# Antibody variants against the helical face of an acyl carrier protein

The antibody Fv in this series covered a mostly helical surface of an acyl carrier protein from Cyanophyceae. Glutamate and aspartate side chains lay beside methionines on this face, and an adjoining loop led past a proline to an arginine and a valine. All structures and binding effects described here were predicted by computation, and none was measured.

Target sequence: MSKEQVLKLITKYTREVAPELEEVPLEPTDSLKNLGIDSVNRAEIIMMVMEDLSLNIPRVEFAGANNIGELADLFAAKL

Starting Fv: VH: QITLKESGPTLVKPTQTLTLTCTFSGFSLSISRFRVSWIRQPPGKALEWLALISRNDNIFNNPSLKSRLTVTKDTSKNQVVLTMTNMDPVDTATYYCARLHVFGAFDYWGQGTLVTVSS VL: DIQMTQSPSSLSTSVGDRVTITCRASQGIYNYLAWYQQKPGKAPKLLIYEASSLQSGVASRFSGSGSGTDFTFTISSLQPEDVATYFCQQGYYLPYTFGQGTKLEIK

Backbone model:
């Protein structure tokens, strides 16, 4: 699965947990925290992407990501 | 308000297969955020995590039970079903279903059902 | 598997006393630790998640601290209704594992 496909999953679940972002362009440089997504929903996005990718690894593996693009990079590195 | 309830037999003979059902209300299993585990507690002993079913039907079983476990989900009935084969007296325990919170804790529990395995 | 070891295994103390229970993980689990209260014949009740976060509806006399391998659960002033067994649980890596419990009684 490519980084582009992972970016689509992250974007999909970002809008699912924050429906107010449905019409907002989401860019790889956007921070989920700065978009107003709380820590519970940020963890949910990570969990939903992991479930779709069949990854069973601790969430701390993704703690270093500062934006959507970096998060996608960390996911792609685990595939 | 999320509630969980276990149902099934309370007495099982050795070698038989146990089937327990967890029924949910206040939350749909068809939505992406609901994750359920089965957890048991032998009388006077520690809790033991048995299995997890995720929102997309990924199943993770406790390796200590050597594939004796099957977990299925029926979203139309809002149910998760545990099947455990080859029951033995050491499997006597209270069986719980519980919702996994994203932070790795179980925030909603069923009342539990005691299953006794004896000849 | 990650082993969770609690201390003490039982504790008898007086109403109003400060209660301290410890939990040690066999490897680092960051803050992925929960504390539960279980009364006889009842399901566990979540008190603390992520080592120190108080679950909604839980009295403020309950608290938790620690990270890595060493964790502490505290009741600041023991009440009669706090008689129960208390468990820690790691939520870091599958299989999730529980401590053996600490049975708390009032003298």
């Amino acid at each position: 699965m490519s980084k582009e496909q992972v970016l689509k999953l992250i974007t999909k679940y970002t809008r699912e947990v924050a429906p107010e972002l449905e019409e907002v362009p989401l860019e790889p440089t956007d921070s989920l925290k700065n978009l107003g997504i709380d820590s519970v929903n940020r963890a949910e996005i990570i969990m939903m992407v992991m479930e779709d990718l069949s990854l069973n690894i601790p969430r701390v593996e993704f703690a270093g990501a500062n934006n959507i693009g970096e998060l996608a990079d960390l996911f792609a590195a685990k595939l | 308000q999320i509630t969980l309830k276990e149902s099934g037999p309370t007495l099982v003979k050795p070698t038989q297969t146990l089937t327990l059902t967890c029924t949910f209300s206040g939350f749909s299993l068809s939505i992406s955020r609901f994750r359920v585990s089965w957890i048991r507690q032998p009388p006077g002993k520690a809790l033991e995590w048995l299995a997890l079913i995720s929102r997309n039907d990924n199943i993770f079983n406790n390796p200590s039970l050597k594939s004796r476990l099957t977990v299925t989900k029926d979203t139309s009935k809002n149910q998760v079903v545990l099947t455990m084969t080859n029951m033995d007296p050491v499997d006597t325990a209270t069986y719980y279903c519980a919702r996994l919170h994203v932070f790795g804790a179980f925030d909603y529990w069923g009342q539990g059902t005691l299953v006794t395995v004896s000849s | 598997d990650i082993q969770m070891t609690q201390s003490p295994s039982s504790l008898s103390t007086s109403v109003g006393d400060r209660v301290t229970i410890t939990c040690r993980a066999s490897q680092g689990i960051y803050n992925y630790l929960a504390w539960y209260q279980q009364k006889p014949g009842k399901a566990p009740k979540l008190l603390i998640y992520e080592a120190s976060s108080l679950q909604s509806g839980v009295a403020s006399r309950f608290s938790g601290s620690g990270s890595g391998t060493d964790f502490t659960f505290t009741i600041s002033s023991l009440q009669p209704e706090d008689v129960a067994t208390y468990f820690c649980q790691q939520g870091y890596y599958l299989p999730y594992t529980f401590g053996q419990g600490t049975k708390l009684e009032i003298k």

Antibody residues carry the prefix H: for the heavy chain or L: for the light chain, and residues without a prefix belong to the target. Numbering is sequential along each chain. Each round was built on the running best and compared with it.

## Round 1: H:H101T

H:His101, in CDR-H3, had no steady contact with the target and was changed to threonine. Predicted affinity rose, and the variant became the running best.

The threonine made no steady contact either. Elsewhere, H:Arg33 came to rest against Met48, while H:Arg35 lost touch with Met47. These shifts did not explain the gain, although a smaller, branched residue may have suited the loop's shape.

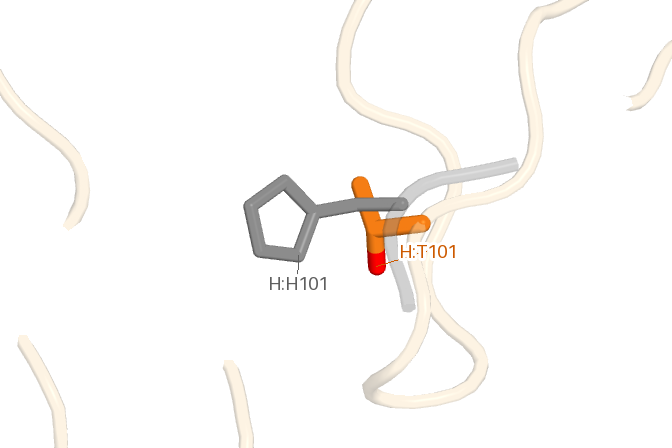
The H:H101T site, with the old side chain in gray and the new one in orange; target residues, blue in close-ups, are too distant to appear here. Throughout, dashed lines are the polar contacts of just the one model drawn; a bond that most other predictions lack is treated as absent in the text.

## Round 2: L:Y93I

Isoleucine replaced L:Tyr93, a CDR-L3 residue that lay against Pro58. The mutation was predicted to improve binding and was carried forward.

L:Ile93 kept the proline contact and also reached Asn56, suggesting that a compact, branched side chain fitted this target loop better than a ring. In the heavy chain, H:Arg35 gained packing against Met47 and Glu51, and H:Asn56 formed a hydrogen bond to Asp52. Packing was lost between H:Arg55 and Glu51, and between H:Phe103 and Val40.

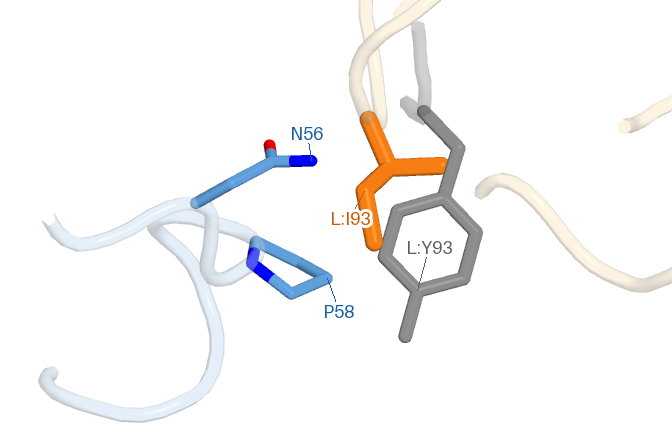
L:Y93I beside target residues Asn56 and Pro58.

## Round 3: L:Y92H and L:I93L

L:Tyr92, which touched Pro58, became histidine, and its neighbor L:Ile93, which touched Asn56 and Pro58, became leucine. The result was a far poorer predicted binder and was set aside.

The new residues still met Pro58, but the leucine missed Asn56. Leucine branches farther from the backbone than isoleucine, which may have spoiled the fit, and histidine offers less nonpolar surface than tyrosine. Either mutation could have been responsible.

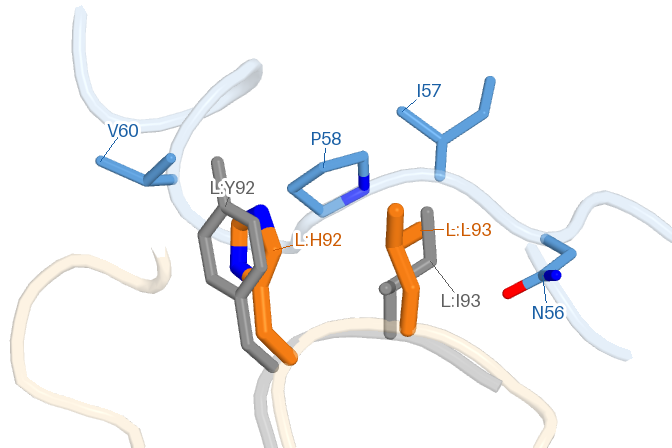
L:Y92H and L:I93L with target residues Asn56, Ile57, Pro58 and Val60.

## Round 4: H:N58D and L:Y92R

In CDR-H2, H:Asn58 formed hydrogen bonds to Ser54 and the backbone of Glu51. It was changed to aspartate, while arginine replaced L:Tyr92 next to Pro58. Predicted affinity fell sharply, and neither mutation was kept.

The antibody could not be placed reliably on the target, so there were no new contacts to interpret. Repulsion was a plausible cause, since the aspartate was introduced near Glu51 and the arginine near the stretch bearing Arg59.

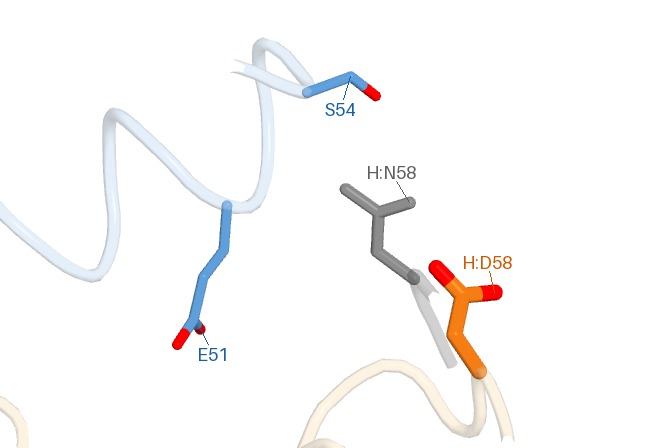
H:N58D with target residues Glu51 and Ser54.

## Round 5: H:S30D and H:N58R

H:Ser30, a CDR-H1 residue without a steady target contact, became aspartate. Alongside it, arginine replaced H:Asn58, the partner of Ser54 and the Glu51 backbone. Predicted affinity was essentially unchanged, and the running best stood.

H:Arg58 lay along Glu51 and Asp52 and donated a hydrogen bond to the Asp52 backbone. H:Asn56 also bonded to Tyr13, and H:Phe60 met Glu51. The new contacts may simply have made up for the old ones.

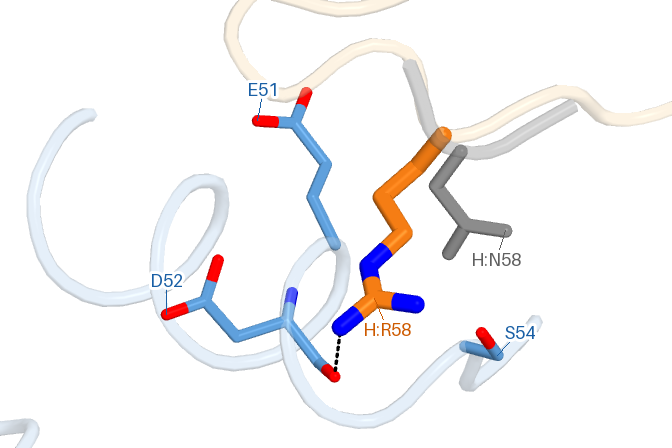
H:N58R near target residues Glu51, Asp52 and Ser54.

## Round 6: H:R33D

H:Arg33, in CDR-H1, rested against Val17 and Glu44 and formed a hydrogen bond to Asn41. Reversing its charge with aspartate left predicted affinity about the same, and the arginine was retained.

The aspartate only grazed Glu44, while H:Asn58 traded its bond to Ser54 for packing against Glu51. Despite its contacts, the arginine apparently contributed little net binding in this model.

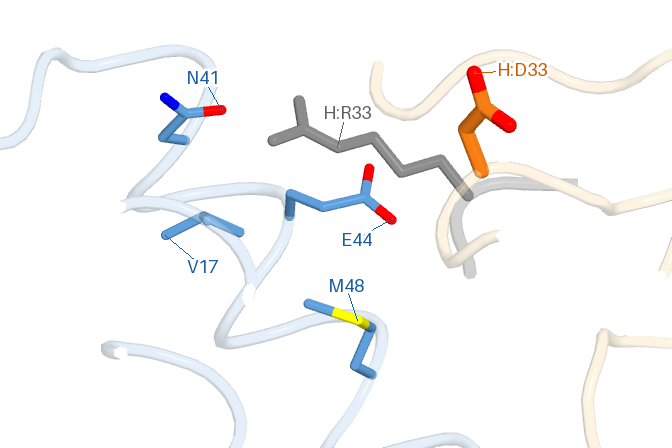
H:R33D among target residues Val17, Asn41, Glu44 and Met48.

## Round 7: L:Y30S and L:L94P

Serine replaced L:Tyr30, which leaned on Val60 from CDR-L1. Proline replaced L:Leu94 in CDR-L3, which held Asn56 through packing and a backbone hydrogen bond. Together they were predicted to diminish binding, and both were dropped.

The serine scarcely reached Val60. The proline still touched Asn56 but made no hydrogen bond, as expected of a residue with no backbone NH. H:Asn58 and H:Phe60 also let go of Ser54. Any of these losses could have contributed.

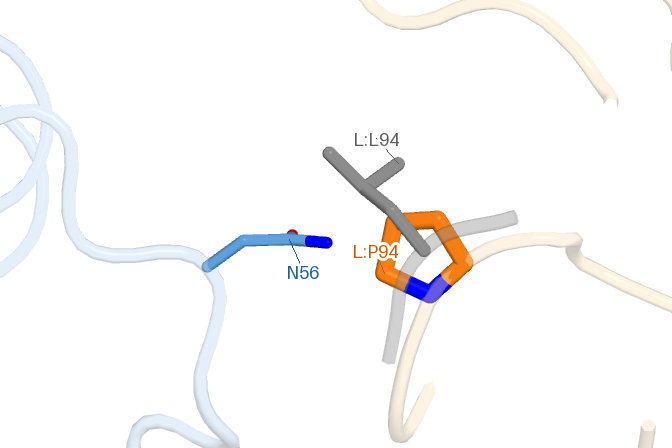
L:L94P beside target residue Asn56.

## Round 8: L:I93M

L:Ile93, seated against Asn56 and Pro58, was changed to methionine. This made a poorer predicted binder, so isoleucine stayed.

The methionine found no steady contact, and the neighboring L:Leu94 lost its backbone bond to Asn56, although H:Phe60 now touched that residue. Hydrophobic character alone seemed insufficient: the more rigid isoleucine may have both filled the site and positioned the adjacent backbone.

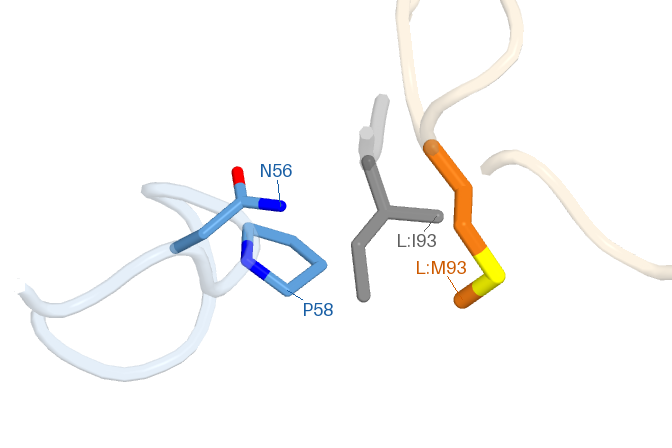
L:I93M with target residues Asn56 and Pro58.

## Round 9: H:G104W

Tryptophan replaced H:Gly104, a CDR-H3 residue with no lasting target contact. The mutation was predicted to impair binding severely and was discarded.

The new ring pressed against Met47, Met50 and Arg59, and H:Phe103 gained contact with Val40 and Arg59. However, hydrogen bonds disappeared between H:Arg33 and Asn41, H:Asn56 and Asp52, and H:Asn58 and Ser54. The added bulk probably displaced the other loops, or CDR-H3 may have needed the flexibility of glycine. Extra contact at one position did not guarantee a better interface.

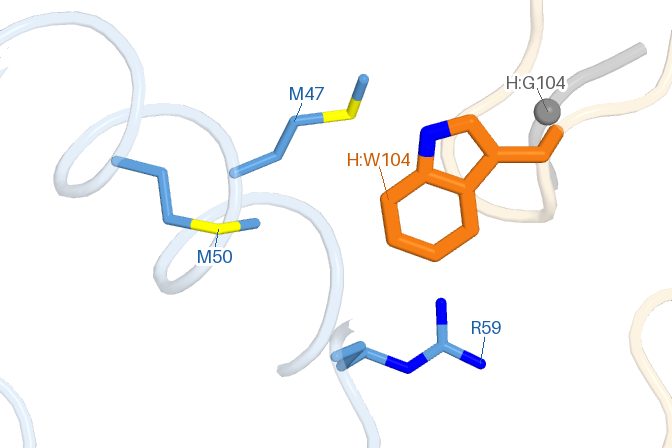
H:G104W with target residues Met47, Met50 and Arg59.

## Round 10: L:I93R and L:L94V

L:Ile93, which contacted Asn56 and Pro58, became arginine. L:Leu94, which touched Asn56 and bonded to it through its backbone, became valine. Predicted affinity fell steeply, leaving the running best in place.

The arginine kept only the Pro58 contact, and the shorter valine just brushed Asn56. H:Phe60 shifted from Ser54 to Asn56, and H:Asn58 lost its Ser54 bond. As in rounds 3, 7 and 8, the decline accompanied a looser hold of CDR-L3 on Asn56, which suggested a shared cause.

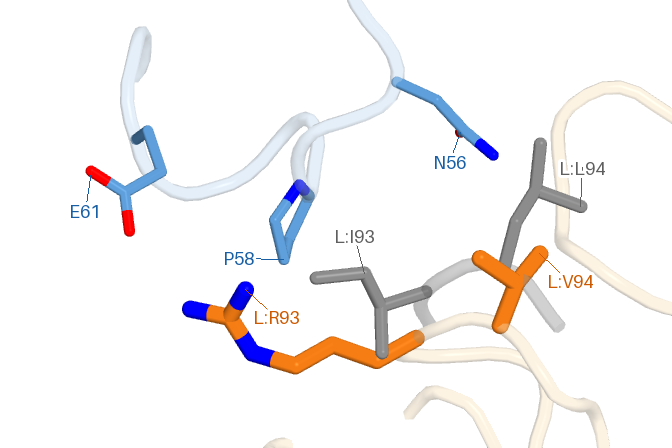
L:I93R and L:L94V near target residues Asn56, Pro58 and Glu61.

## Round 11: H:R33N

Asparagine replaced H:Arg33, which lay against Val17 and Glu44 and bonded to Asn41. The variant was about as good a predicted binder as the running best and was not adopted.

H:Asn33 still touched Glu44. H:Arg55 parted from Tyr13 and H:Asn58 from Ser54, while H:Asn58 and H:Phe60 gained packing against Glu51. Together with round 6, this suggested that the position tolerated quite different polar side chains.

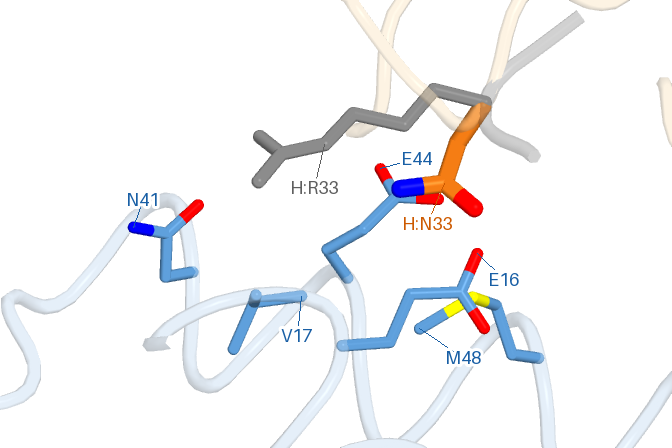
H:R33N among target residues Glu16, Val17, Asn41, Glu44 and Met48.

## Round 12: H:R35N and L:Y30N

H:Arg35, in CDR-H1, formed salt bridges with Glu44 and Glu51 and lay across Met47. Both it and L:Tyr30, which touched Val60, became asparagine. The pair was predicted to diminish binding greatly and was not kept.

H:Asn35 managed only a hydrogen bond to Glu51, and L:Asn30 hardly met Val60. H:Arg55 picked up a salt bridge to Glu44 but lost its Tyr13 bond, and H:Arg33 released Asn41 and Glu44. Removing the positive charge between the glutamates was a likely cause, though the tyrosine's share could not be separated.

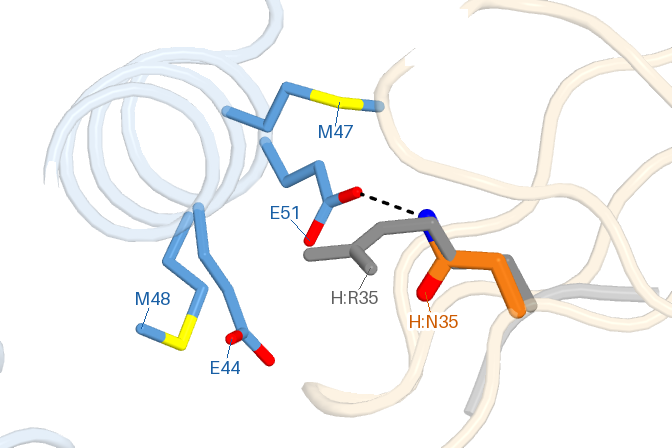
H:R35N with target residues Glu44, Met47, Met48 and Glu51.

## Round 13: H:L29G and L:Y32D

Glycine replaced H:Leu29, a CDR-H1 residue with no steady target contact. Aspartate replaced L:Tyr32 in CDR-L1, which lay against Arg59 and Val60 and bonded to the Val60 backbone. The combination was predicted to boost binding and became the running best.

L:Asp32 formed a salt bridge with Arg59, while the glycine remained out of contact. H:Arg33 left Asn41 and Glu44 to pair with Glu16, and H:Arg55 exchanged its Tyr13 bond for a salt bridge to Glu44. Better charge pairing plausibly explained the gain, but the glycine may have helped by letting CDR-H1 rearrange, so neither mutation could take sole credit.

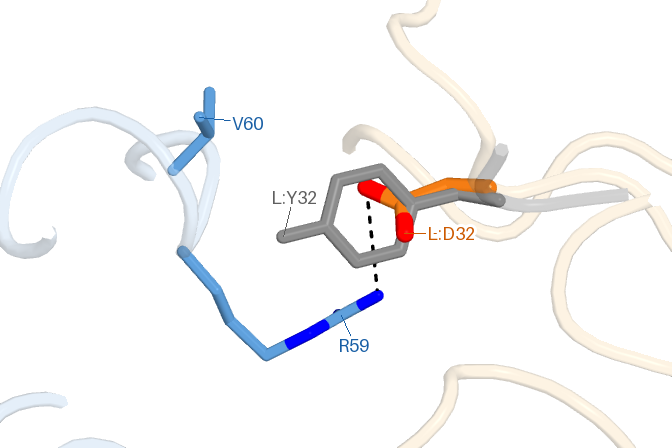
L:Y32D beside target residues Arg59 and Val60.

## Round 14: H:R35E

H:Arg35, still bridging Glu44 and Glu51 across Met47, was changed to glutamate. Predicted affinity fell drastically, and the arginine stayed.

No dependable bound arrangement emerged. A negative charge between the target's glutamates would be expected to turn attraction into repulsion. Because this mutation was made alone, it strengthened the case that H:Arg35 had mattered in round 12.

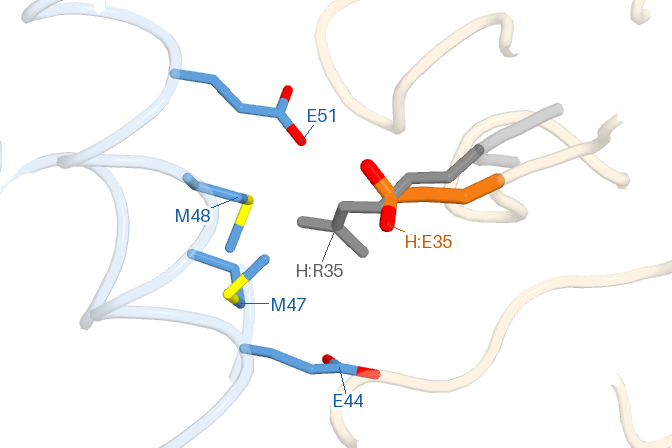
H:R35E with target residues Glu44, Met47, Met48 and Glu51.

## Round 15: H:V102E

In CDR-H3, H:Val102 nestled against Ala43, Glu44 and Met47, and its backbone bonded to Arg59. Substituting glutamate was predicted to impair binding, so valine was retained.

The glutamate still touched Ala43 and Glu44 but lost the Met47 contact and the Arg59 bond. Its carboxylate also sat close to that of Glu44, so repulsion probably compounded the loss of nonpolar packing.

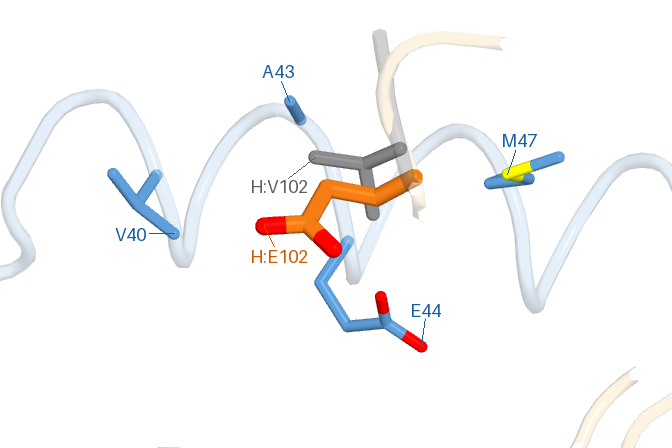
H:V102E among target residues Val40, Ala43, Glu44 and Met47.

## Round 16: L:Y92I

Isoleucine replaced L:Tyr92, which rested on Pro58. Predicted affinity held roughly steady, and the running best kept its tyrosine.

The isoleucine preserved the proline contact. L:Tyr30 also reached Pro58, H:Asn56 met Tyr13 and H:Asn58 bonded to Asp52, while H:Phe60 left Ser54. Nonpolar contact seemed sufficient here, with or without an aromatic ring.

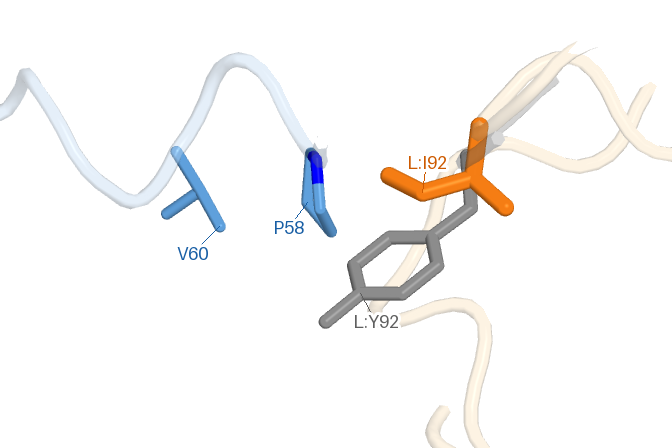
L:Y92I near target residues Pro58 and Val60.

## The resulting design

The best design overall was the variant from round 13, carrying H:L29G, H:H101T, L:Y32D and L:Y93I. It was a far better predicted binder than the starting Fv, and its interface was modelled with confidence.

Final Fv: VH: QITLKESGPTLVKPTQTLTLTCTFSGFSGSISRFRVSWIRQPPGKALEWLALISRNDNIFNNPSLKSRLTVTKDTSKNQVVLTMTNMDPVDTATYYCARLTVFGAFDYWGQGTLVTVSS VL: DIQMTQSPSSLSTSVGDRVTITCRASQGIYNDLAWYQQKPGKAPKLLIYEASSLQSGVASRFSGSGSGTDFTFTISSLQPEDVATYFCQQGYILPYTFGQGTKLEIK

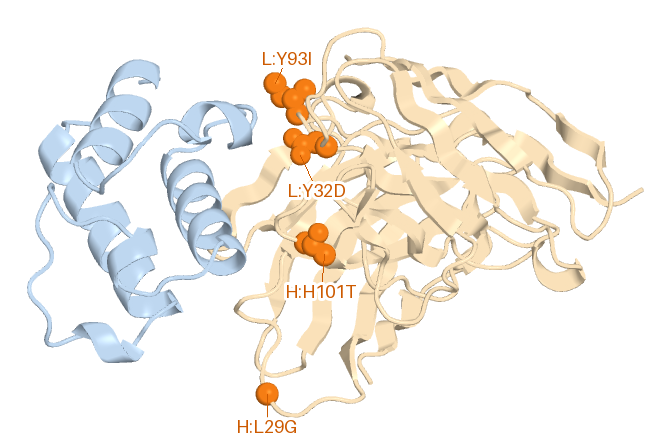
The whole final complex, with the target in pale blue, the antibody in pale orange and the side chains that differ from the start as orange spheres.

## What this target wants from a binder

The predictions favored positive charge against the acidic helices, most clearly H:Arg35 between Glu44 and Glu51. H:Arg55 paired with Glu16 and Glu44 in the final model but was never varied, whereas H:Arg33 was replaceable when tested, before it paired with Glu16. Opposite Arg59, they favored the negative charge of L:Asp32, though only its combination with H:Gly29 was examined.

Around these charges, the predictions favored well-fitted nonpolar side chains: valine at H:102 against Ala43 and Met47, isoleucine at L:93 against Asn56 and Pro58, and tyrosine or isoleucine at L:92. Threonine was preferred to histidine at H:101 despite making no steady contact. Less direct evidence supported keeping the backbone bond from L:Leu94 to Asn56 and the contact between L:Tyr30 and Val60.

The predictions disfavored acidic residues at H:35 and H:102, the bulk of tryptophan at H:104, and CDR-L3 mutations that loosened the hold on Asn56.